Mutating an antibody Fv against a Campbellbacteria dATP/dGTP diphosphohydrolase domain

The surface this antibody covers is mostly helical, with a tyrosine and a few aliphatic side chains set among many charged ones. It belongs to a dATP/dGTP diphosphohydrolase N-terminal domain-containing protein from Candidatus Campbellbacteria. Nothing here is measured: every structure and every effect on binding is a computed prediction.

Target sequence: MERYQYARAVEKMMEAIPKEIGERKFHSEKHAYACSAEEKYAHCKYLLNNVLSLFDIGKKEKASRHLAFAQALLWTQSKFSIKELMEANMPDEAEFSEYK

Starting heavy and light variable domains: VH: EVQLQQSGAELVRPGALVKLSCKASGFTITSNDIHWVKQRPEQGLELIGWIVPRYGEPIYDPKFQDKASITADTSSNTAYLQLSSLTSEDTAVYYCARSQNGYLAYWGQGTTLTVSS VL: DIKMTQSPSSMSASLGESVTITCKASRDIQDQLSWYQQKPWKSPKTLIYYANKLADGVPSRFSGSGSGQDYSLTISSLESDDTATYYCLQTFSNPMTFGSGTKLELK

Here is the predicted structure of the unmutated complex.
């Protein structure tokens, strides 16, 4: 994925999270069954806030892992279907027509 | 409330070194990158670079690579811009700004640096 | 580096009019563009992000448009408080680059 594709996906994922929720990282030993929806959203913000920064410092694989994990959490919260998540990561076909 | 409070005006001699500060409140700097922007008198905005405070890694516009040093102290929630070998070309207002999802969402009040012989 | 060609460099307009400021990028920047307002002696303020999204607290008389290499900021129903310099910023690739600015004055 190109930088702009990460930026668009992050923005779309952020729109699905309540604005009042602040970012918070999960405790590394905490299992999902012990996490509230609020805690899952807070962790999504933590992951998403780091995606572009990780890309910019050359850590593209870690950027992708952060985005994918945030997307999985939002899927479990019924914010997106798998199809919607796949589409959020895809290039805009009209914007790529210039490569013909 | 998100705020970026910058250090006070500086009047310095050519060849000196200066360190400008940008203290964040209402958020932790580990959550967002801090950008530094230069504006010479009656001129446009020019990006110097930014820092990813979580990793302590600065990124510079090549024009400033040998002029600027950007650091952060996560314990004091403060970012810094150090400028070396000052000349009259460094006379400017310097802004810090918080990046959010690829744009500069919040700006500090600016610090005026005057380099005078 | 991506060059941002902003035009006009300055303009005058009357209260209640509509004006358009343009930025042209040296390559396709895929809507990775934001617009900033800087009033005299003040720090910049974000108006528009991702080409056409309005920042919180910004009046709807400000709007952004464009795609690819060509982007515009439109200010409708001009008010005296709109006297400022306006800048675009591309965030498509590093280093991020500003347009040269457009100084707007009300007659």
């Amino acid at each position: 994925m190109e930088r702009y594709q990460y930026a668009r996906a992050v923005e779309k994922m952020m729109e699905a999270i309540p604005k009042e929720i602040g970012e918070r990282k999960f405790h590394s030993e905490k299992h999902a069954y012990a996490c509230s929806a609020e805690e899952k959203y807070a962790h999504c913000k933590y992951l998403l806030n780091n995606v572009l920064s990780l890309f910019d410092i050359g850590k593209k694989e870690k950027a992708s892992r952060h985005l994918a994990f945030a997307q999985a959490l939002l899927w479990t919260q019924s914010k997106f279907s798998i199809k919607e998540l796949m589409e959020a990561n895809m290039p805009d076909e009209a914007e790529f027509s210039e490569y013909k | 409330e998100v705020q970026l409070q910058q250090s006070g005006a500086e009047l310095v001699r050519p060849g000196a070194l200066v360190k400008l500060s940008c203290k964040a409140s209402g958020f932790t700097i580990t959550s967002n990158d801090i950008h530094w922007v230069k504006q010479r008198p009656e001129q446009g905005l020019e990006l110097i670079g930014w820092i990813v405070p979580r990793y302590g890694e600065p990124i510079y516009d090549p024009k400033f690579q040998d002029k600027a040093s950007i650091t952060a102290d996560t314990s004091s929630n403060t970012a810094y811009l150090q400028l070396s070998s000052l000349t009259s070309e460094d006379t400017a207002v310097y802004y810090c700004a918080r990046s959010q999802n690829g744009y500069l969402a919040y700006w500090g009040q600016g610090t005026t640096l005057t380099v005078s012989s | 580096d991506i060059k941002m060609t902003q035009s006009p460099s300055s303009m005058s307009a009357s209260l209640g009019e509509s004006v358009t400021i343009t930025c042209k990028a040296s390559r396709d920047i895929q809507d990775q563009l934001s617009w900033y307002q800087q009033k005299p002696w003040k720090s910049p303020k974000t108006l528009i992000y991702y080409a056409n999204k309005l920042a919180d607290g910004v009046p709807s008389r400000f709007s952004g448009s464009g795609s690819g290499q060509d982007y515009s900021l439109t200010i409708s129903s001009l008010e005296s408080d709109d006297t400022a310099t306006y800048y675009c910023l591309q965030t498509f690739s590093n280093p991020m680059t500003f347009g040269s600015g457009t100084k707007l004055e009300l007659k």

Binder residues carry H: for the heavy chain or L: for the light chain, and target residues have no prefix. Numbering is sequential along each chain and follows no antibody scheme. Each round mutates the running best, which is initially the starting design.

Round 1 is L:Gln30Ala + L:Met96Arg. In CDR-L1, L:Gln30 packs against Tyr4 and Glu95 and makes a backbone hydrogen bond to Arg8, while L:Met96 in CDR-L3 grazes Arg3. When the pair is introduced, predicted binding declines, and it is dropped. The variant has no reliable pose. Alanine may give up useful packing, or arginine may repel Arg3.

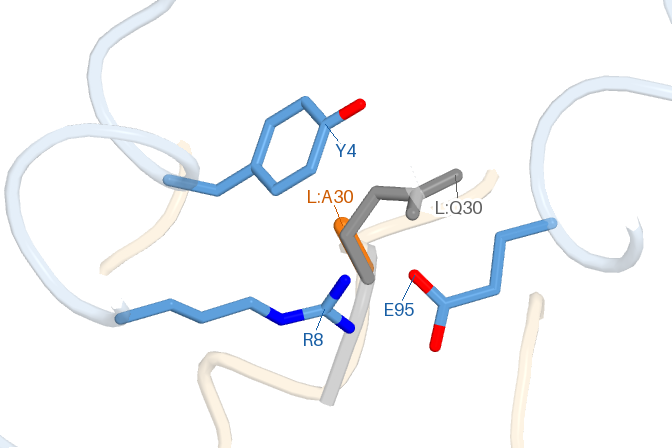
L:Gln30Ala overlaid on the earlier pose near Tyr4, Arg8 and Glu95, with the old side chain gray, the new one orange and target residues blue. Throughout, dashed lines are the polar contacts of just the one model drawn; the text goes by what most predictions agree on, which may be fewer bonds.

Round 2 is H:Asn32His + H:Arg54Gln. H:Asn32 in CDR-H1 only brushes Asn49, and H:Arg54 in CDR-H2 lies against Tyr46. Relative to the running best, modelled binding improves, and both mutations are carried forward. The histidine packs on and hydrogen-bonds to Glu23, and the glutamine hydrogen-bonds to Tyr46. Better polar pairing is a plausible reason, though the credit cannot be divided.

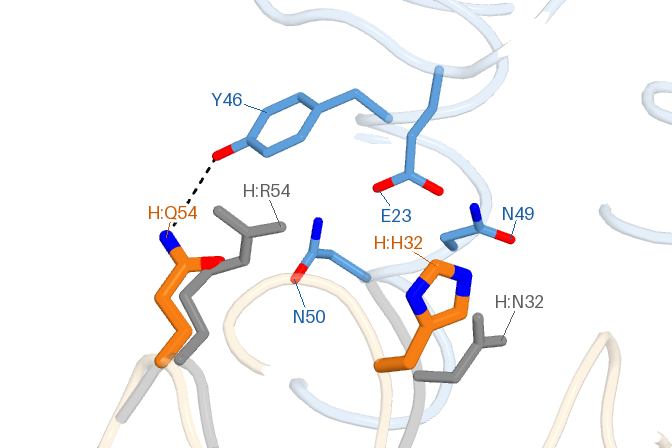
H:Asn32His + H:Arg54Gln with Glu23, Tyr46, Asn49 and Asn50.

Round 3 is L:Gln32Glu + L:Lys53Arg. L:Gln32 rests on Tyr4, while L:Lys53 in CDR-L2 packs against Glu11 and forms a salt bridge with Glu15. We'd expect this variant to bind far more weakly than the running best, so it is discarded. No dependable pose emerges. Since arginine preserves the lysine's charge, one suspect is the cost of burying a carboxylate beside Tyr4.

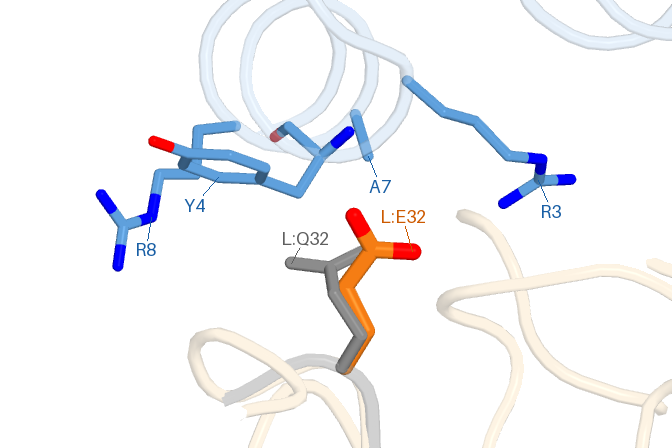
L:Gln32Glu overlaid on the earlier pose near Arg3, Tyr4, Ala7 and Arg8.

Round 4 is L:Gln30Tyr + L:Tyr49Pro. L:Gln30 contacts Tyr4 and Arg8, and the framework residue L:Tyr49 packs on and hydrogen-bonds to Glu11. With these mutations, the complex is predicted to form far less readily, and neither is kept. The pose is too uncertain to read. Proline cannot donate that hydrogen bond and may distort the strand leading into CDR-L2, though the new tyrosine could also contribute.

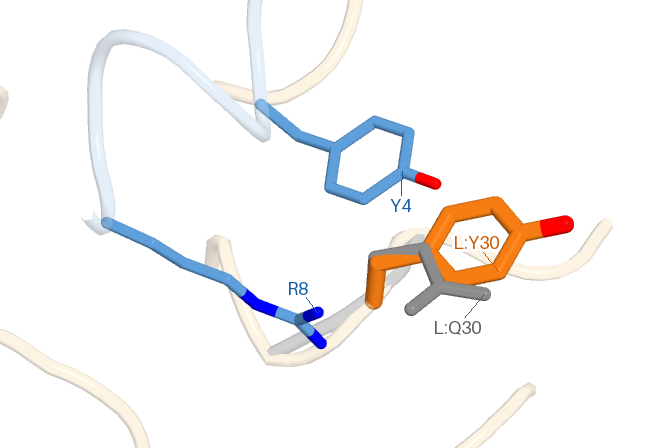
L:Gln30Tyr overlaid on the earlier pose near Tyr4 and Arg8.

Round 5 is L:Gln30Arg alone, replacing the glutamine that packs on Tyr4 and hydrogen-bonds to Arg8. This variant is expected to bind more tightly, and it becomes the running best. Arginine packs on and hydrogen-bonds to Tyr4 while forming salt bridges with Asp92 and Glu95. Its length and positive charge probably suit this acidic patch, a combination neither alanine nor tyrosine offers.

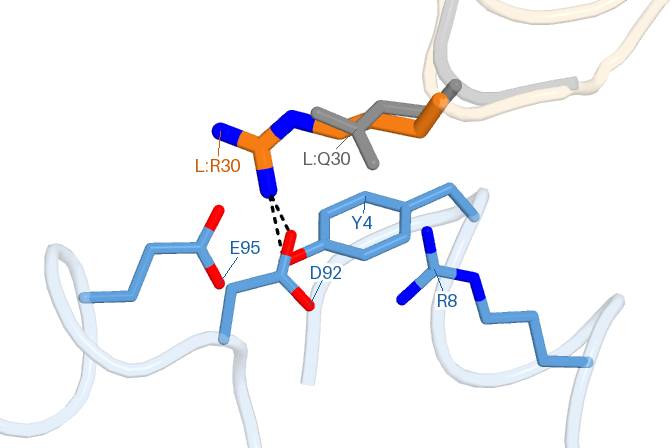
L:Gln30Arg with Tyr4, Arg8, Asp92 and Glu95.

Round 6 is H:His32Asn + L:Met96Asp. The histidine hydrogen-bonds to Glu23, and the methionine lightly touches Arg3 and Asp56. The predicted outcome is a large loss of binding, so the running best stands. Asparagine merely skims Asn49, and aspartate finds no steady partner. H:Ser31 also loses its bond to Glu23, although H:Arg98 gains a salt bridge there. Both charged replacements of L:Met96 have fared poorly, suggesting a preference for a neutral residue, but neither was tested alone.

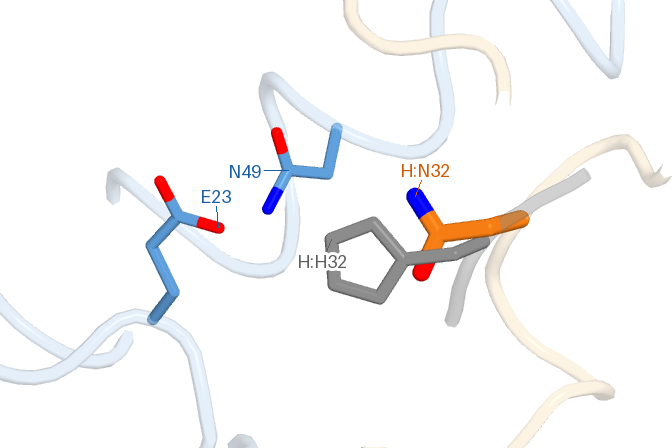
H:His32Asn with Glu23 and Asn49.

Round 7 is H:Tyr55Trp + H:Ile59Gly, both in CDR-H2. H:Tyr55 lies on Leu54 and Ile57 and hydrogen-bonds to Lys62, while H:Ile59 covers Asp56 and Ile57. When these enter the running best, computed binding declines, and they are set aside. Tryptophan keeps the hydrophobic packing but loses the hydrogen bond, glycine makes no lasting contact, and H:Trp50 leaves Asp56. Losing either the hydroxyl or the branched side chain could account for the result.

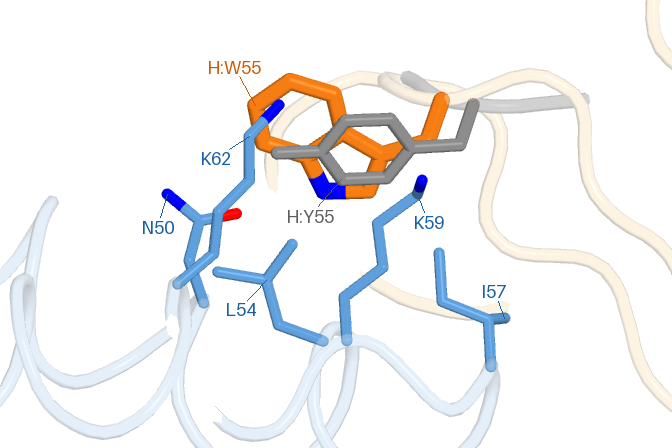
H:Tyr55Trp with Asn50, Leu54, Ile57, Lys59 and Lys62.

Round 8 is L:Gln32Met + L:Phe92Leu, replacing two residues that both pack against Tyr4. Compared with the running best, predicted binding improves, and the pair is adopted. Methionine spans Tyr4 and Ala7, whereas leucine only grazes Arg3 and Tyr4. A flexible, nonpolar chain may suit this small hydrophobic patch better than glutamine or glutamate, even though L:Arg30 loses its hydrogen bond to Tyr4 and H:Asn101 loses one to Glu11.

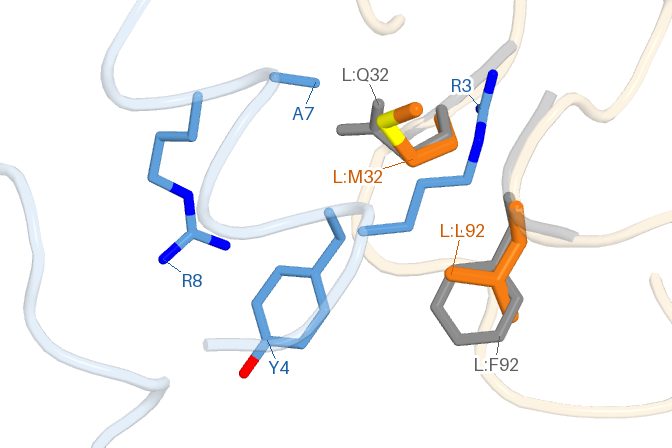
L:Gln32Met + L:Phe92Leu with Arg3, Tyr4, Ala7 and Arg8.

Round 9 is H:Asn101Tyr + H:Gly102Ser in CDR-H3. The asparagine hydrogen-bonds to the backbone of Ala7 and packs on Val10, and the glycine just reaches Leu52. We'd expect weaker binding from this variant, which is not kept. Tyrosine spreads over Val10, Glu11 and Met14, while serine remains marginal at Leu52. The added packing may not repay the lost backbone bond, or the loop may need glycine's flexibility.

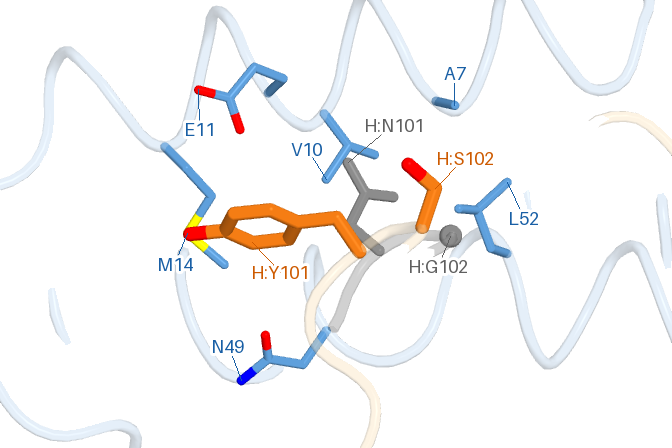
H:Asn101Tyr + H:Gly102Ser with Ala7, Val10, Glu11, Met14, Asn49 and Leu52.

Round 10 is L:Leu92Phe, reverting the leucine that brushes Arg3 and Tyr4. The complex is predicted to form about as readily as before, so leucine stays. Phenylalanine packs on Tyr4 again, while L:Tyr50 loses contact with Ala7. Because either residue serves here, the gain in round 8 most likely comes from L:Met32.

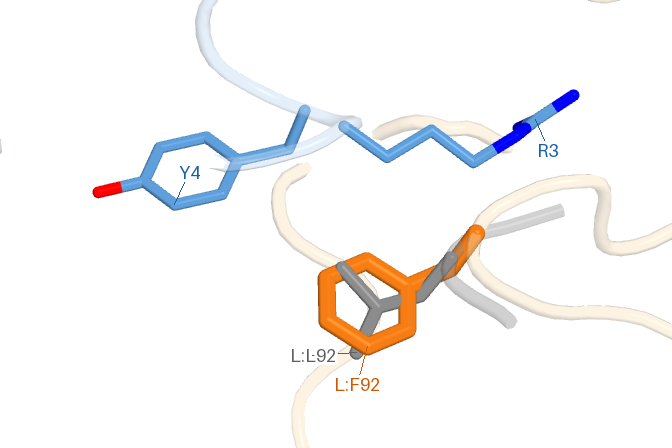
L:Leu92Phe with Arg3 and Tyr4.

Round 11 is H:Ser31Asn, at a CDR-H1 serine that hydrogen-bonds to Glu23. The variant is expected to bind about as well as the running best, which is retained. Asparagine packs on Tyr46 instead, and CDR-H2 loses some contacts, including the bond from H:Tyr55 to Lys62. Neither that bond nor the serine's appears indispensable.

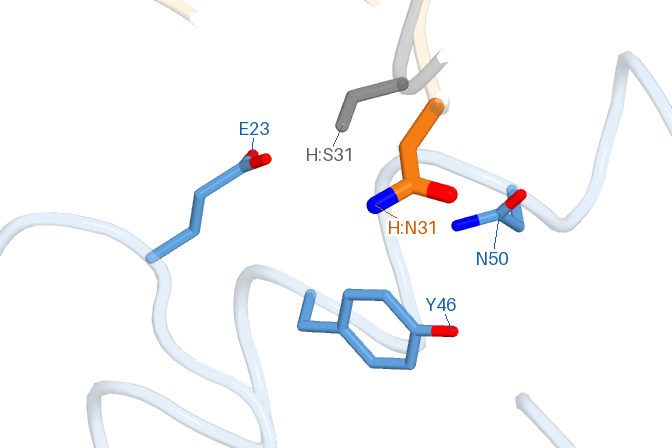
H:Ser31Asn with Glu23, Tyr46 and Asn50.

Round 12 is H:Asp33Tyr + H:Asn101Phe. H:Asp33 hydrogen-bonds to Ser53 but sits near the like-charged Asp56, and H:Asn101 holds Ala7 and Val10. The computed outcome is a large loss of binding, and both are dropped. Tyrosine packs on Leu52 and Ser53 and hydrogen-bonds to their backbones and to Asp56, while phenylalanine touches only Met14. The tyrosine's contacts look favorable and do not explain the loss. Giving up the asparagine's hold, or crowding by two new rings, might.

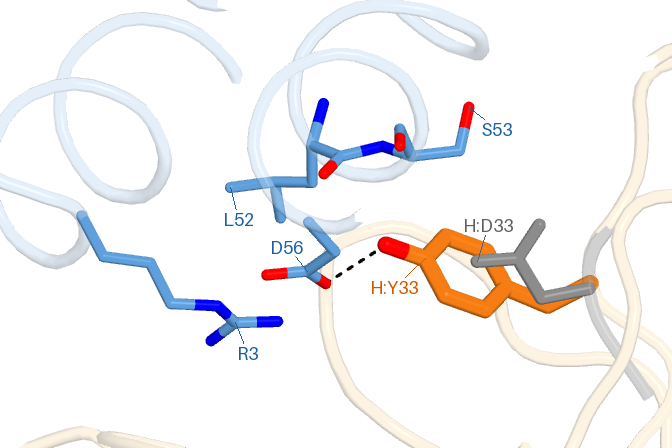
H:Asp33Tyr with Arg3, Leu52, Ser53 and Asp56.

Round 13 is L:Thr91Asp, at a CDR-L3 residue whose backbone hydrogen-bonds to Arg3. When it is introduced, predicted binding holds steady, and threonine stays. Aspartate keeps the backbone bond and adds a salt bridge to Arg3. The cost of stripping water from both charges may cancel the benefit of pairing them.

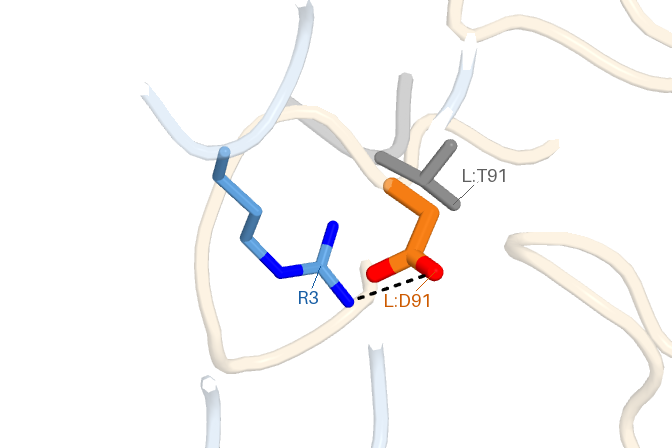
L:Thr91Asp with Arg3.

Round 14 is H:Asp33Thr + H:Asn101Lys, again replacing the aspartate bonded to Ser53 and the asparagine on Ala7 and Val10. Relative to the running best, modelled binding deteriorates, and the pair is discarded. Threonine keeps the Ser53 bond without the repulsion from Asp56, and lysine packs on Glu11 and Met14, forming a salt bridge with Glu11. Like tyrosine and phenylalanine, however, lysine forfeits the bond to the Ala7 backbone. That shared loss is a plausible cause, though each came with a second mutation.

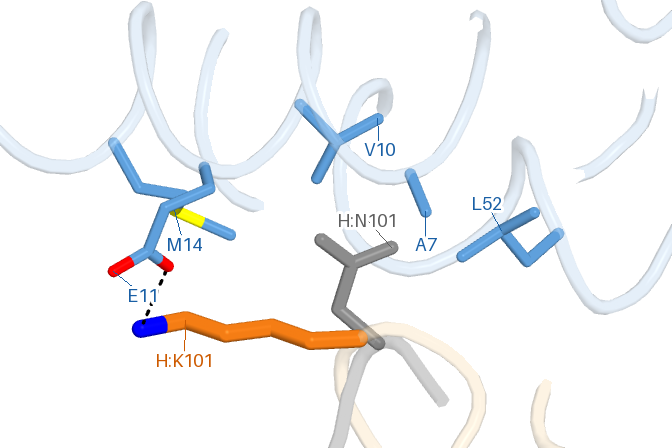
H:Asn101Lys with Ala7, Val10, Glu11, Met14 and Leu52.

Round 15 is L:Met32Phe, replacing the methionine on Tyr4 and Ala7. We'd expect much weaker binding from this variant, so methionine stays. Phenylalanine touches the same two residues, but L:Tyr49 loses its bond to Glu11 and L:Tyr50 leaves Ala7. The rigid ring may displace its neighbors where methionine can bend to fit, although the contacts only partly explain so large a drop.

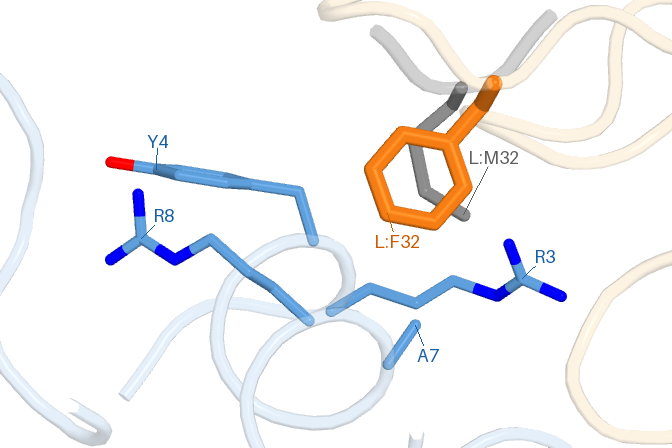
L:Met32Phe with Arg3, Tyr4, Ala7 and Arg8.

Round 16 is H:His32Tyr, at a histidine that now only skims Glu23 and Asn49. The complex is predicted to form about as readily, and histidine is retained. Tyrosine packs on and hydrogen-bonds to both residues, but H:Ser31 loses its bond to Glu23, so the contacts may simply be traded.

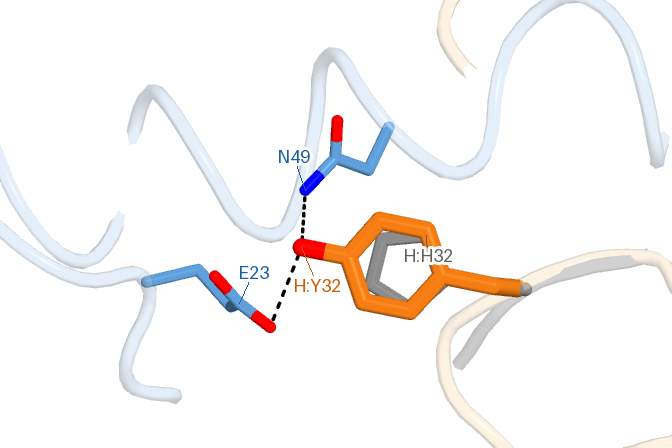
H:His32Tyr with Glu23 and Asn49.

The best design overall is the one from round 8, carrying H:Asn32His + H:Arg54Gln + L:Gln30Arg + L:Gln32Met + L:Phe92Leu. It is predicted to bind far better than the starting design, with moderate confidence in the modelled interface.

Final sequences: VH: EVQLQQSGAELVRPGALVKLSCKASGFTITSHDIHWVKQRPEQGLELIGWIVPQYGEPIYDPKFQDKASITADTSSNTAYLQLSSLTSEDTAVYYCARSQNGYLAYWGQGTTLTVSS VL: DIKMTQSPSSMSASLGESVTITCKASRDIRDMLSWYQQKPWKSPKTLIYYANKLADGVPSRFSGSGSGQDYSLTISSLESDDTATYYCLQTLSNPMTFGSGTKLELK

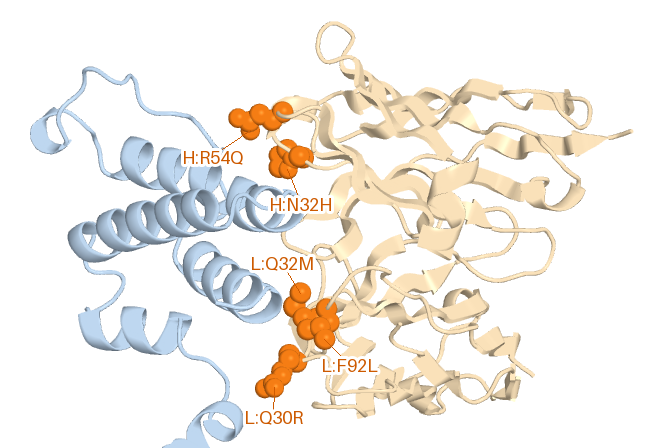
The whole final complex, with the target pale blue, the binder pale orange and side chains that differ from the start as orange spheres.

Against this target, the predictions most clearly favor a long, positive side chain at L:30, reaching past Tyr4 to Asp92, and a flexible, nonpolar one at L:32, covering Tyr4 and Ala7. With less direct evidence, they favor keeping the small amide of H:Asn101 at the Ala7 backbone, L:Tyr49 and L:Lys53 at Glu11 and Glu15, and the packing of H:Tyr55 and H:Ile59 around Leu54, Asp56 and Ile57. There is more freedom at H:31, L:91 and L:92, and H:32 accepts histidine or tyrosine near Glu23.

The predictions argue against phenylalanine at L:32. From paired mutations only, they also discourage glutamate there, a charge at L:96, proline at L:49, glycine at H:59 and larger residues at H:101. An extra contact or salt bridge does not by itself improve predicted binding, so each new one should be weighed against what it displaces.